How can a small helical protein grip the side of a β-sheet, where greasy side chains lie among backbone groups that need hydrogen bonds and charges that prefer water? That is the problem posed by this site on a NUDIX domain-containing protein from a Bacteroidota bacterium.

Target sequence: MTMQSTLTQQQIRPIALCIFRKGASILVAEGYDPYKQEAYYRPPGGSMAFGEYSWETVRREIREELGEEIKNLTFLGPAEYVFQHEGEAGHEIVFIFEGELANKKAYQAETLEGSGAASGSFRAVWKPIADFRRKKARLYPEGLLDYLA

Starting binder, a 92-residue minibinder: MKSEEELLKEIRERFLEVFKEKKELDEDSLQRFQQELFFDIMALYAAPELGADPDDLEAIALLPPSKRAEFMKKVHAVWMEAVEEWVKEKKQ

Co-folded model of the target and the binder:
Amino acid sequence: MTMQSTLTQQQIRPIALCIFRKGASILVAEGYDPYKQEAYYRPPGGSMAFGEYSWETVRREIREELGEEIKNLTFLGPAEYVFQHEGEAGHEIVFIFEGELANKKAYQAETLEGSGAASGSFRAVWKPIADFRRKKARLYPEGLLDYLA
Amino acid sequence: MKSEEELLKEIRERFLEVFKEKKELDEDSLQRFQQELFFDIMALYAAPELGADPDDLEAIALLPPSKRAEFMKKVHAVWMEAVEEWVKEKKQ
Repeated sequence: MTMQSTLTQQQIRPIALCIFRKGASILVAEGYDPYKQEAYYRPPGGSMAFGEYSWETVRREIREELGEEIKNLTFLGPAEYVFQHEGEAGHEIVFIFEGELANKKAYQAETLEGSGAASGSFRAVWKPIADFRRKKARLYPEGLLDYLA
Repeated sequence: MKSEEELLKEIRERFLEVFKEKKELDEDSLQRFQQELFFDIMALYAAPELGADPDDLEAIALLPPSKRAEFMKKVHAVWMEAVEEWVKEKKQ
């Protein structure tokens, strides 16, 4: 096999994300799945850049996307997710953190405005964990709910 | 036999031992050590919870993610206490 075998289009995506809690709610970015025609939710974070440790990724993403700083950042463990989504295979290695937003005013708002380089503006919301347990709302990655008591 | 409190004390002592020679402790060092020692920390925690030998690597696989997350937050709190104590000793 040639260079094509080393340049596969399916990639393992190294991700770092952070759980922020407000009572029984967590902060999640709202997305839309056009194939399922429904909303989905993910904790804020993103892809690790080359040369970046996962805690640096989380701090950078929160600063860039939400304009916020993190206090008491705690590593909760690595996780790996292999999944099928919209007919395509996905493979993520996820470094899961929990932390606190340094700006207390972020906890008073129901939504936070965010922006991403690839996604443009988006909305982050405080969403009850129970909504995900009752399957009223879809949380990604799917196994993340096992980390939430 | 060991209580959670005794395990957390043991983890705190390991952190302080590693940092004896350091001139500075920072949050990046905490993050690095937590990730580097993650499985060791989980093995110490999992053995009492599962009734298993702490050298039994399979015990980590049986520990529920929510229990891992809960314990790691307690480890972080113990680390912050140790950092505060270390800073006080350096000022003397």

At the start, the binder's helix 2 lies against the target's W55 and its strand residues F75, G77 and P78. Helix 4 meets the target's L76, E98, D146 and Y147. All structures and binding effects here are computed predictions, and none should be taken as an experimental finding. Each round makes mutations in the binder and is compared with the baseline, the best design so far.

## Round 1

Q: Binder F19, in helix 1, makes no lasting contact with the target. If F19L were adopted, would it be worth keeping for binding purposes?

A: Yes, predicted binding improves, and F19L enters the baseline. Leucine makes no lasting contact either, so the interface does not explain the gain. The smaller side chain may fit better within the binder.

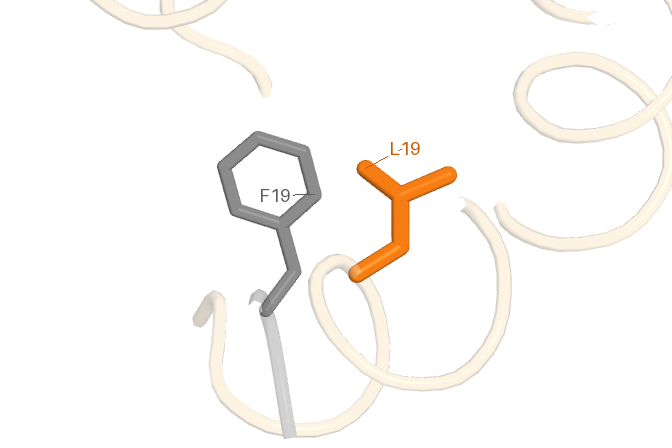
F19L, with no target residue near enough to draw; close-ups show the old side chain in gray, the new one in orange and target residues in blue. Throughout, dashed lines are the polar contacts of just the one model drawn; the text counts only contacts that most of the models share.

## Round 2

Q: In binder helix 2, Q31 touches target W55 and hydrogen-bonds to the L73 backbone, while F38 rests against target F75, L76, G77 and P78. Is predicted binding preserved, improved, or reduced following Q31V/F38Y?

A: Improved, and both mutations are carried forward. V31 gives up the hydrogen bond but nestles among target W55, L73, T74, F75 and F97. Y38 keeps the contacts with F75, G77 and P78. Valine plausibly suits this largely nonpolar patch, but neither mutation can be credited separately.

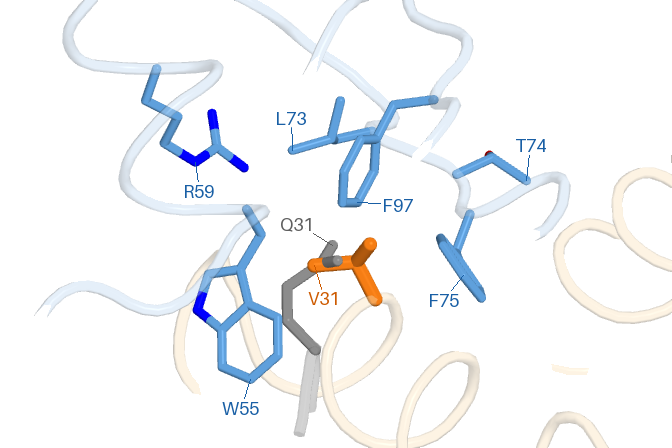
Q31V with target W55, R59, L73, T74, F75 and F97.

## Round 3

Q: In binder helix 4, P65 lies against target D146 and Y147, and E70 grazes target R21. With P65V/E70M, is modelled binding tightened or loosened?

A: Seemingly neither, so the baseline stands. V65 meets the same residues as proline, and M70 has no stable partner. One small nonpolar side chain appears able to replace another at 65.

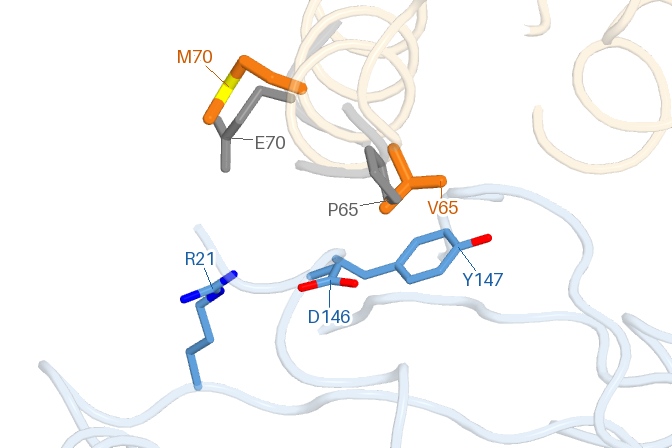
P65V/E70M with target R21, D146 and Y147.

## Round 4

Q: Binder Y38 covers target F75, G77 and P78. Is Y38R expected to be affinity-enhancing or affinity-reducing?

A: Expected to be strongly reducing, and it is dropped. The binder can no longer be placed reliably on the target, so there are no new contacts to read. A flexible, charged chain is probably a poor substitute for a ring on this nonpolar surface.

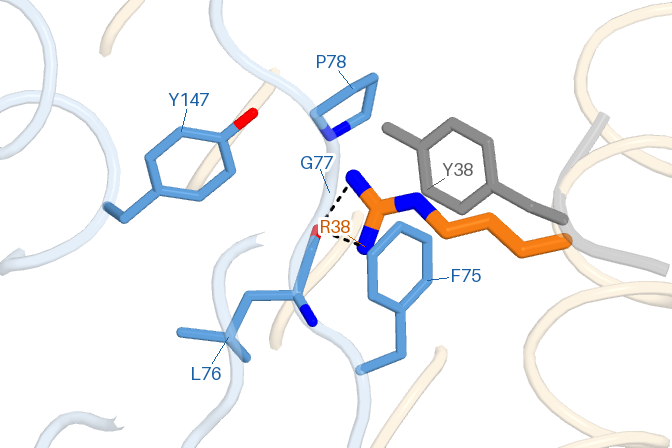
Y38R with target F75, L76, G77, P78 and Y147.

## Round 5

Q: Binder E27, in a loop, touches target R59 and hydrogen-bonds to it through its own backbone. What does E27K do to predicted affinity?

A: Leaves it about the same, and E27 stays. K27 keeps both interactions, although it brings a positive charge near the arginine. A backbone hydrogen bond is available to either residue, which may explain the tolerance.

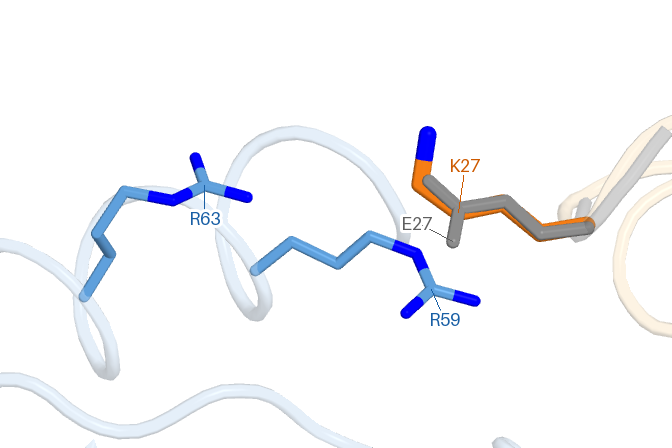
E27K with target R59 and R63.

## Round 6

Q: Binder E70 only brushes target R21. Would E70Q be worth keeping for binding purposes?

A: Not especially; predicted binding barely changes, and the baseline is kept. Q70 makes an equally faint contact with target A149. The charge at 70 seems to contribute little.

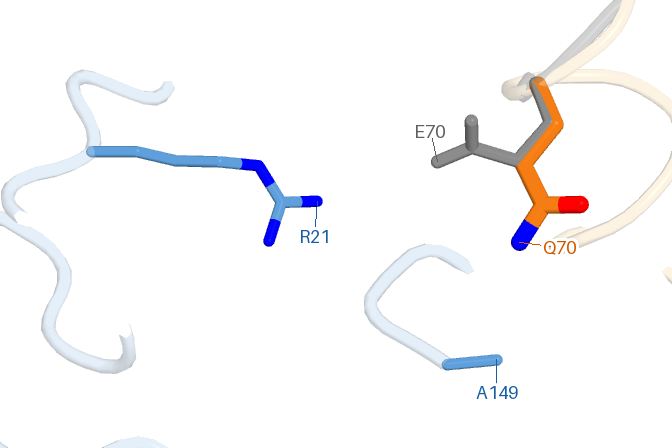
E70Q with target R21 and A149.

## Round 7

Q: Binder A69, in helix 4, sits against target L76, and E70 is just within reach of target R21. Is computed binding preserved, improved, or reduced following A69I/E70M?

A: Greatly reduced, so neither is kept. I69 reaches target Y147 as well as L76, while M70 makes no lasting contact. The backbone hydrogen bond between binder S66 and target D146 disappears. Since E70M was tolerated in round 3, suspicion falls on the bulk of isoleucine, though this pair cannot establish that.

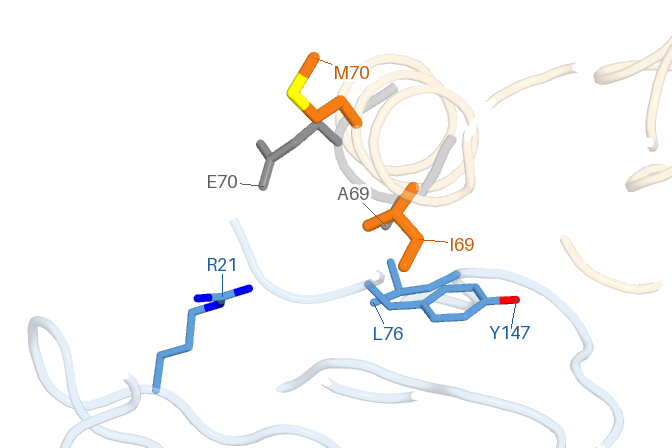
A69I/E70M with target R21, L76 and Y147.

## Round 8

Q: Binder W79, in helix 4, has no stable contact with the target. With W79Q, is modelled binding tightened or loosened?

A: Tightened, by the look of it, and W79Q joins the baseline. Q79 also stays clear of the target. Binder H76 gains a hydrogen bond to target T74, while binder D28 and V31 stop resting against target R59 and T74, respectively. Helix 4 may settle differently, but these mixed changes offer no clear explanation.

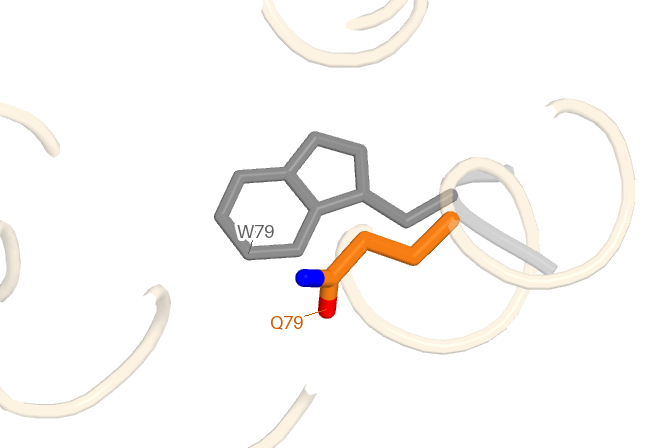
W79Q, with no target residue close enough to show.

## Round 9

Q: In the current baseline, binder E27 forms a salt bridge with target R63 in addition to its R59 contacts. Is E27K expected to be affinity-enhancing or affinity-reducing here?

A: Expected to be neither, and glutamate remains. K27 loses the salt bridge but still touches R59 and keeps the backbone hydrogen bond. The ion pair seems to be worth little, as is common where water can compete.

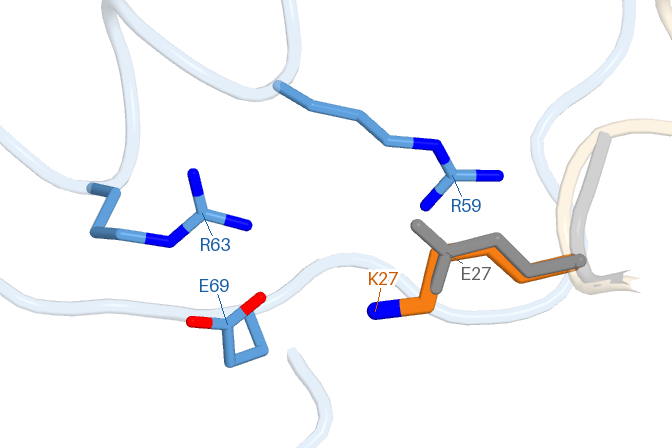
E27K with target R59, R63 and E69.

## Round 10

Q: The ring of binder Y38 lies over target F75, G77 and P78. What does Y38K do to predicted affinity?

A: Reduces it sharply, so Y38 stays. K38 manages only a glancing contact with P78. Glycine has no side chain, so G77 probably leaves a flat spot that a ring covers well and that neither lysine nor arginine suits.

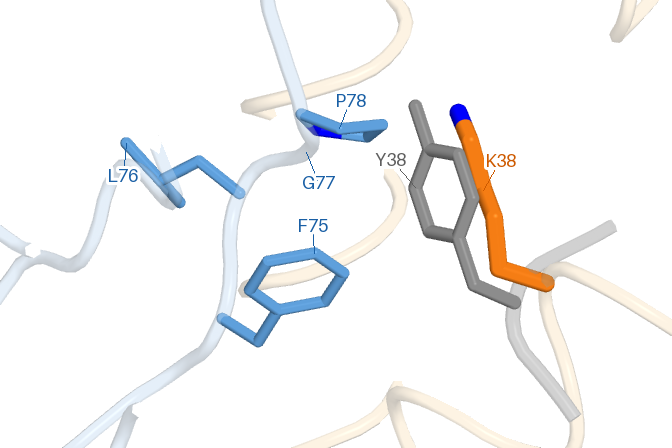
Y38K with target F75, L76, G77 and P78.

## Round 11

Q: Binder R68, in helix 4, lightly touches target Y147. If R68I were adopted, would it be worth keeping?

A: No, predicted binding declines, and it is set aside. I68 has no lasting target contact. Binder H76 leaves target T74 and hydrogen-bonds to N72 instead, and binder F39 comes against target F75. These distant changes suggest a shift in how the binder sits, which may matter more than the faint contact lost.

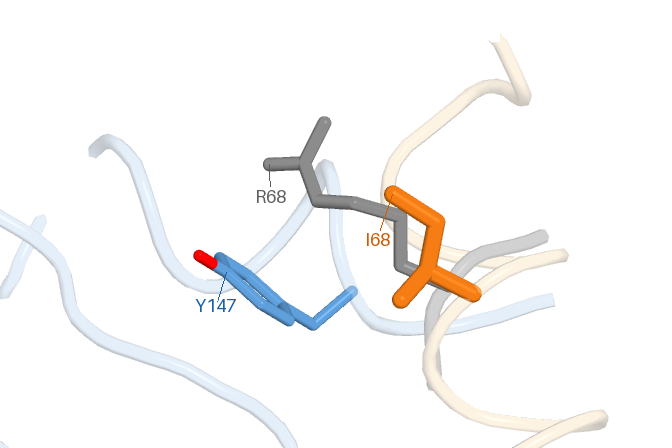
R68I with target Y147.

## Round 12

Q: Binder E27 pairs with target R63, leans on target R59 and hydrogen-bonds to the latter through its backbone. Is predicted binding preserved, improved, or reduced following E27D?

A: Preserved, and the baseline is unchanged. The shorter aspartate retains only the backbone hydrogen bond. Side-chain length appears to matter as little here as charge.

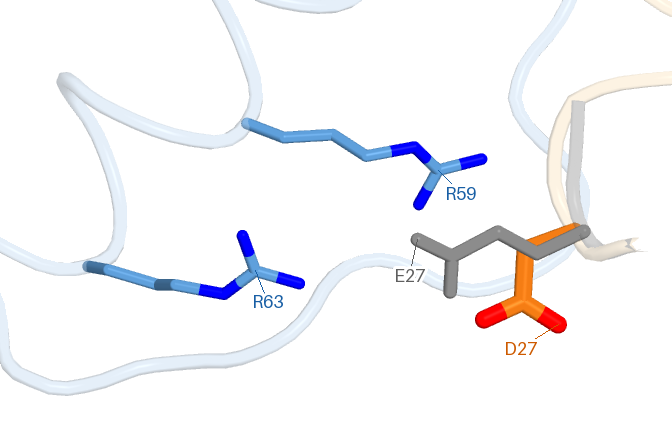
E27D with target R59 and R63.

## Round 13

Q: The methyl group of binder A69 meets target L76. With A69I alone, is modelled binding tightened or loosened?

A: Loosened, by the look of it, so alanine stays. I69 again adds target Y147, and the backbone hydrogen bond from binder S66 to target D146 again breaks. Isoleucine is therefore enough to cause a predicted loss, probably by wedging the surfaces apart. The drop is smaller than in round 7, which had both E70M and a different baseline.

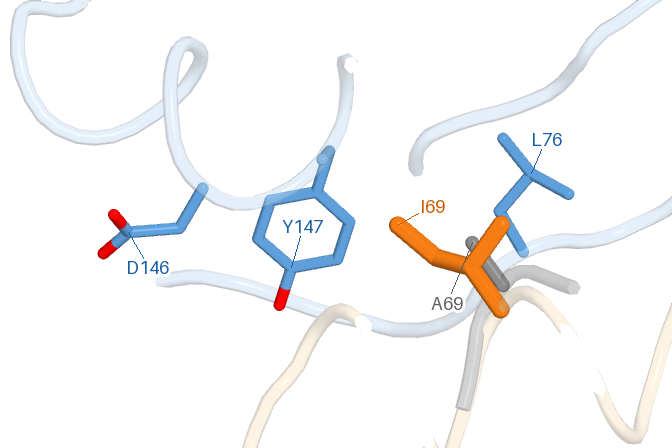
A69I with target L76, D146 and Y147.

## Round 14

Q: Binder S66, in helix 4, shares a backbone-to-backbone hydrogen bond with target D146. Is S66F expected to be affinity-enhancing or affinity-reducing?

A: Expected to be neither, and it is not adopted. F66 keeps the bond and lays its ring against target Y147. There seems to be room for bulk here, but the added contact brings no evident benefit.

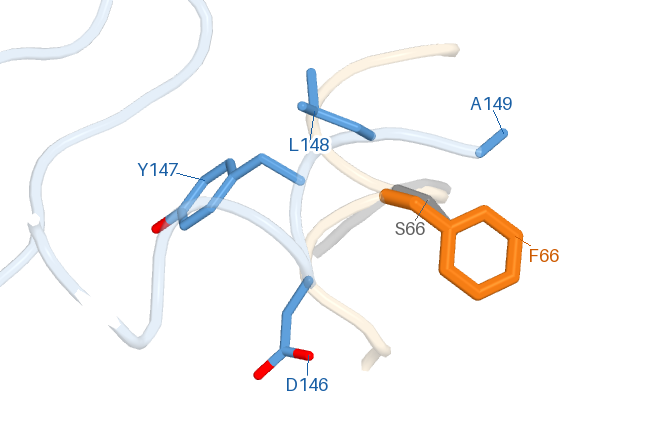
S66F with target D146, Y147, L148 and A149.

## Round 15

Q: Binder P48, in helix 2, has no lasting partner on the target. What does P48L do to predicted affinity?

A: Raises it, and P48L is added to the baseline. L48 has no lasting partner either, so contacts do not account for the result. Leucine favors helices more than proline does and may steady this part of the binder.

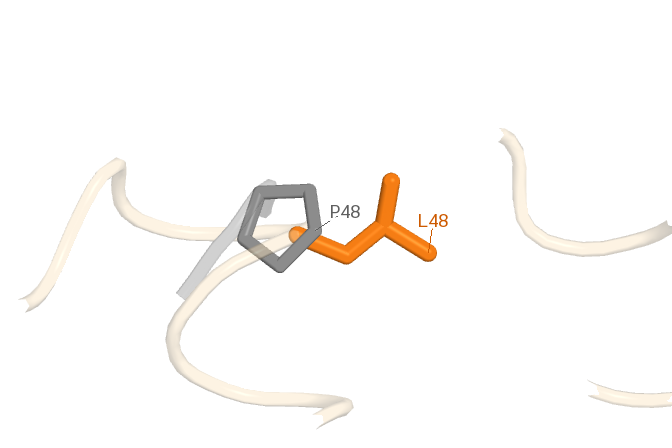
P48L, with no target residue within drawing distance.

## Round 16

Q: Binder Q34, in helix 2, rests against target T74 and hydrogen-bonds to the backbone of target F75. Would Q34E be worth keeping for binding purposes?

A: Not especially; computed binding hardly moves, and Q34 remains. E34 keeps both interactions. Glutamate has the same reach as glutamine and also offers an oxygen that can accept a hydrogen bond, which probably makes them interchangeable here.

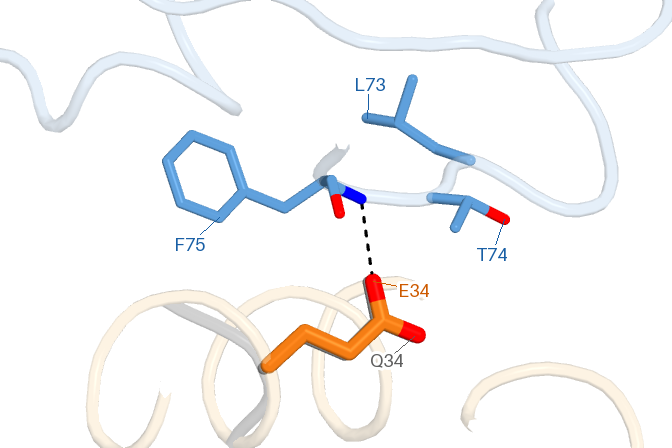
Q34E with target L73, T74 and F75.

## Round 17

Q: Binder E27 has its salt bridge to target R63, plus side-chain contact and a backbone hydrogen bond with target R59. Is predicted binding preserved, improved, or reduced following E27Q?

A: Preserved, so the baseline holds. Q27 gives up the salt bridge and keeps the R59 interactions. Every variant at 27 retains the backbone hydrogen bond, which may be the position's main contribution.

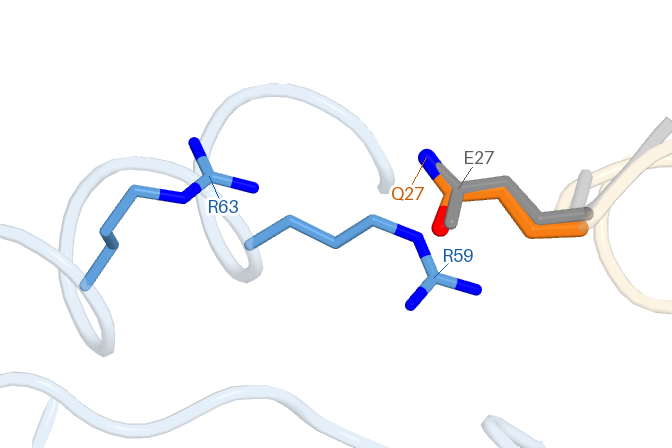
E27Q with target R59 and R63.

## Round 18

Q: Binder Q34 reaches past target T74, touching it, to hydrogen-bond with the F75 backbone. With Q34V, is modelled binding tightened or loosened?

A: Loosened by a wide margin, and the mutation is dropped. V34 makes no stable target contact. Binder E27 also loses target R59 and binder V31 loses target F75, although binder M72 gains L76. Valine is short and has no side-chain hydrogen-bonding group, so it probably removes an anchor that positions helix 2.

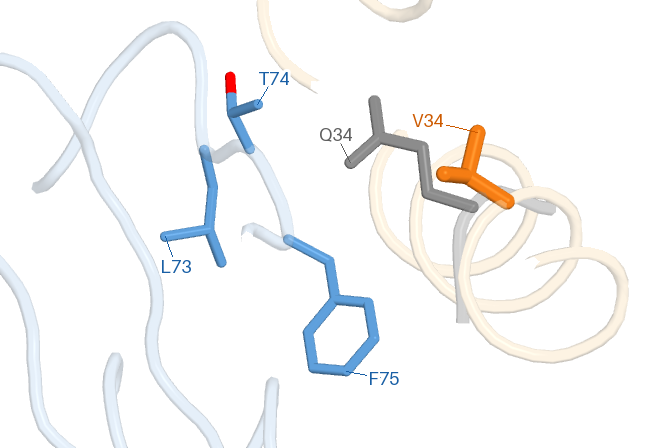
Q34V with target L73, T74 and F75.

## What the target asks for

The best design carries F19L/Q31V/F38Y/P48L/W79Q. It is predicted to bind far better than the starting binder, and its interface is modelled with confidence.

Final sequence: MKSEEELLKEIRERFLEVLKEKKELDEDSLVRFQQELYFDIMALYAALELGADPDDLEAIALLPPSKRAEFMKKVHAVQMEAVEEWVKEKKQ

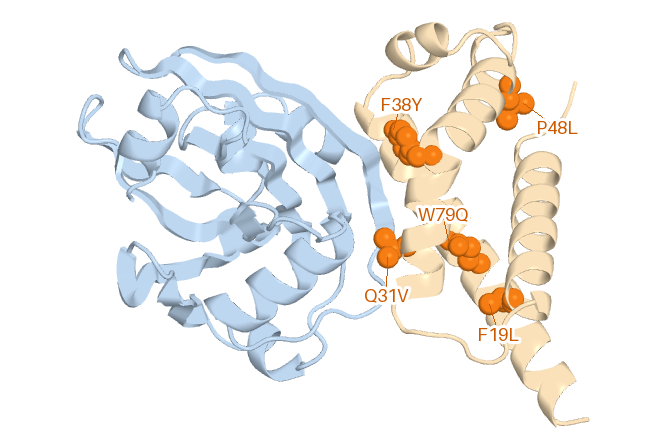
The final complex, with the target in pale blue, the binder in pale orange and side chains that differ from the start as orange spheres.

The predictions favor an interface built around binder helix 2. Position 38 suits an aromatic ring over target F75, G77 and P78. Position 34 suits a long hydrogen-bonding side chain, glutamine or glutamate, that reaches the target's F75 backbone. Valine at 31 fits among target W55, L73, F75 and F97, though it was tested only together with F38Y. Binder D28, R32 and Q35 also surround target W55, but were never varied.

In binder helix 4, the predictions favor a small residue at 69 against target L76, which appears to let the backbone at 66 bond with target D146. They also favor keeping R68. The side chains at binder 27, 65, 66 and 70 look tolerant of the changes tried. Away from the interface, L19, L48 and Q79 are each favored, so the binder's own structure deserves attention too.

The changes to avoid, by these predictions, are a positive charge in place of the ring at 38, a short nonpolar residue at 34, and isoleucine at 68 or 69.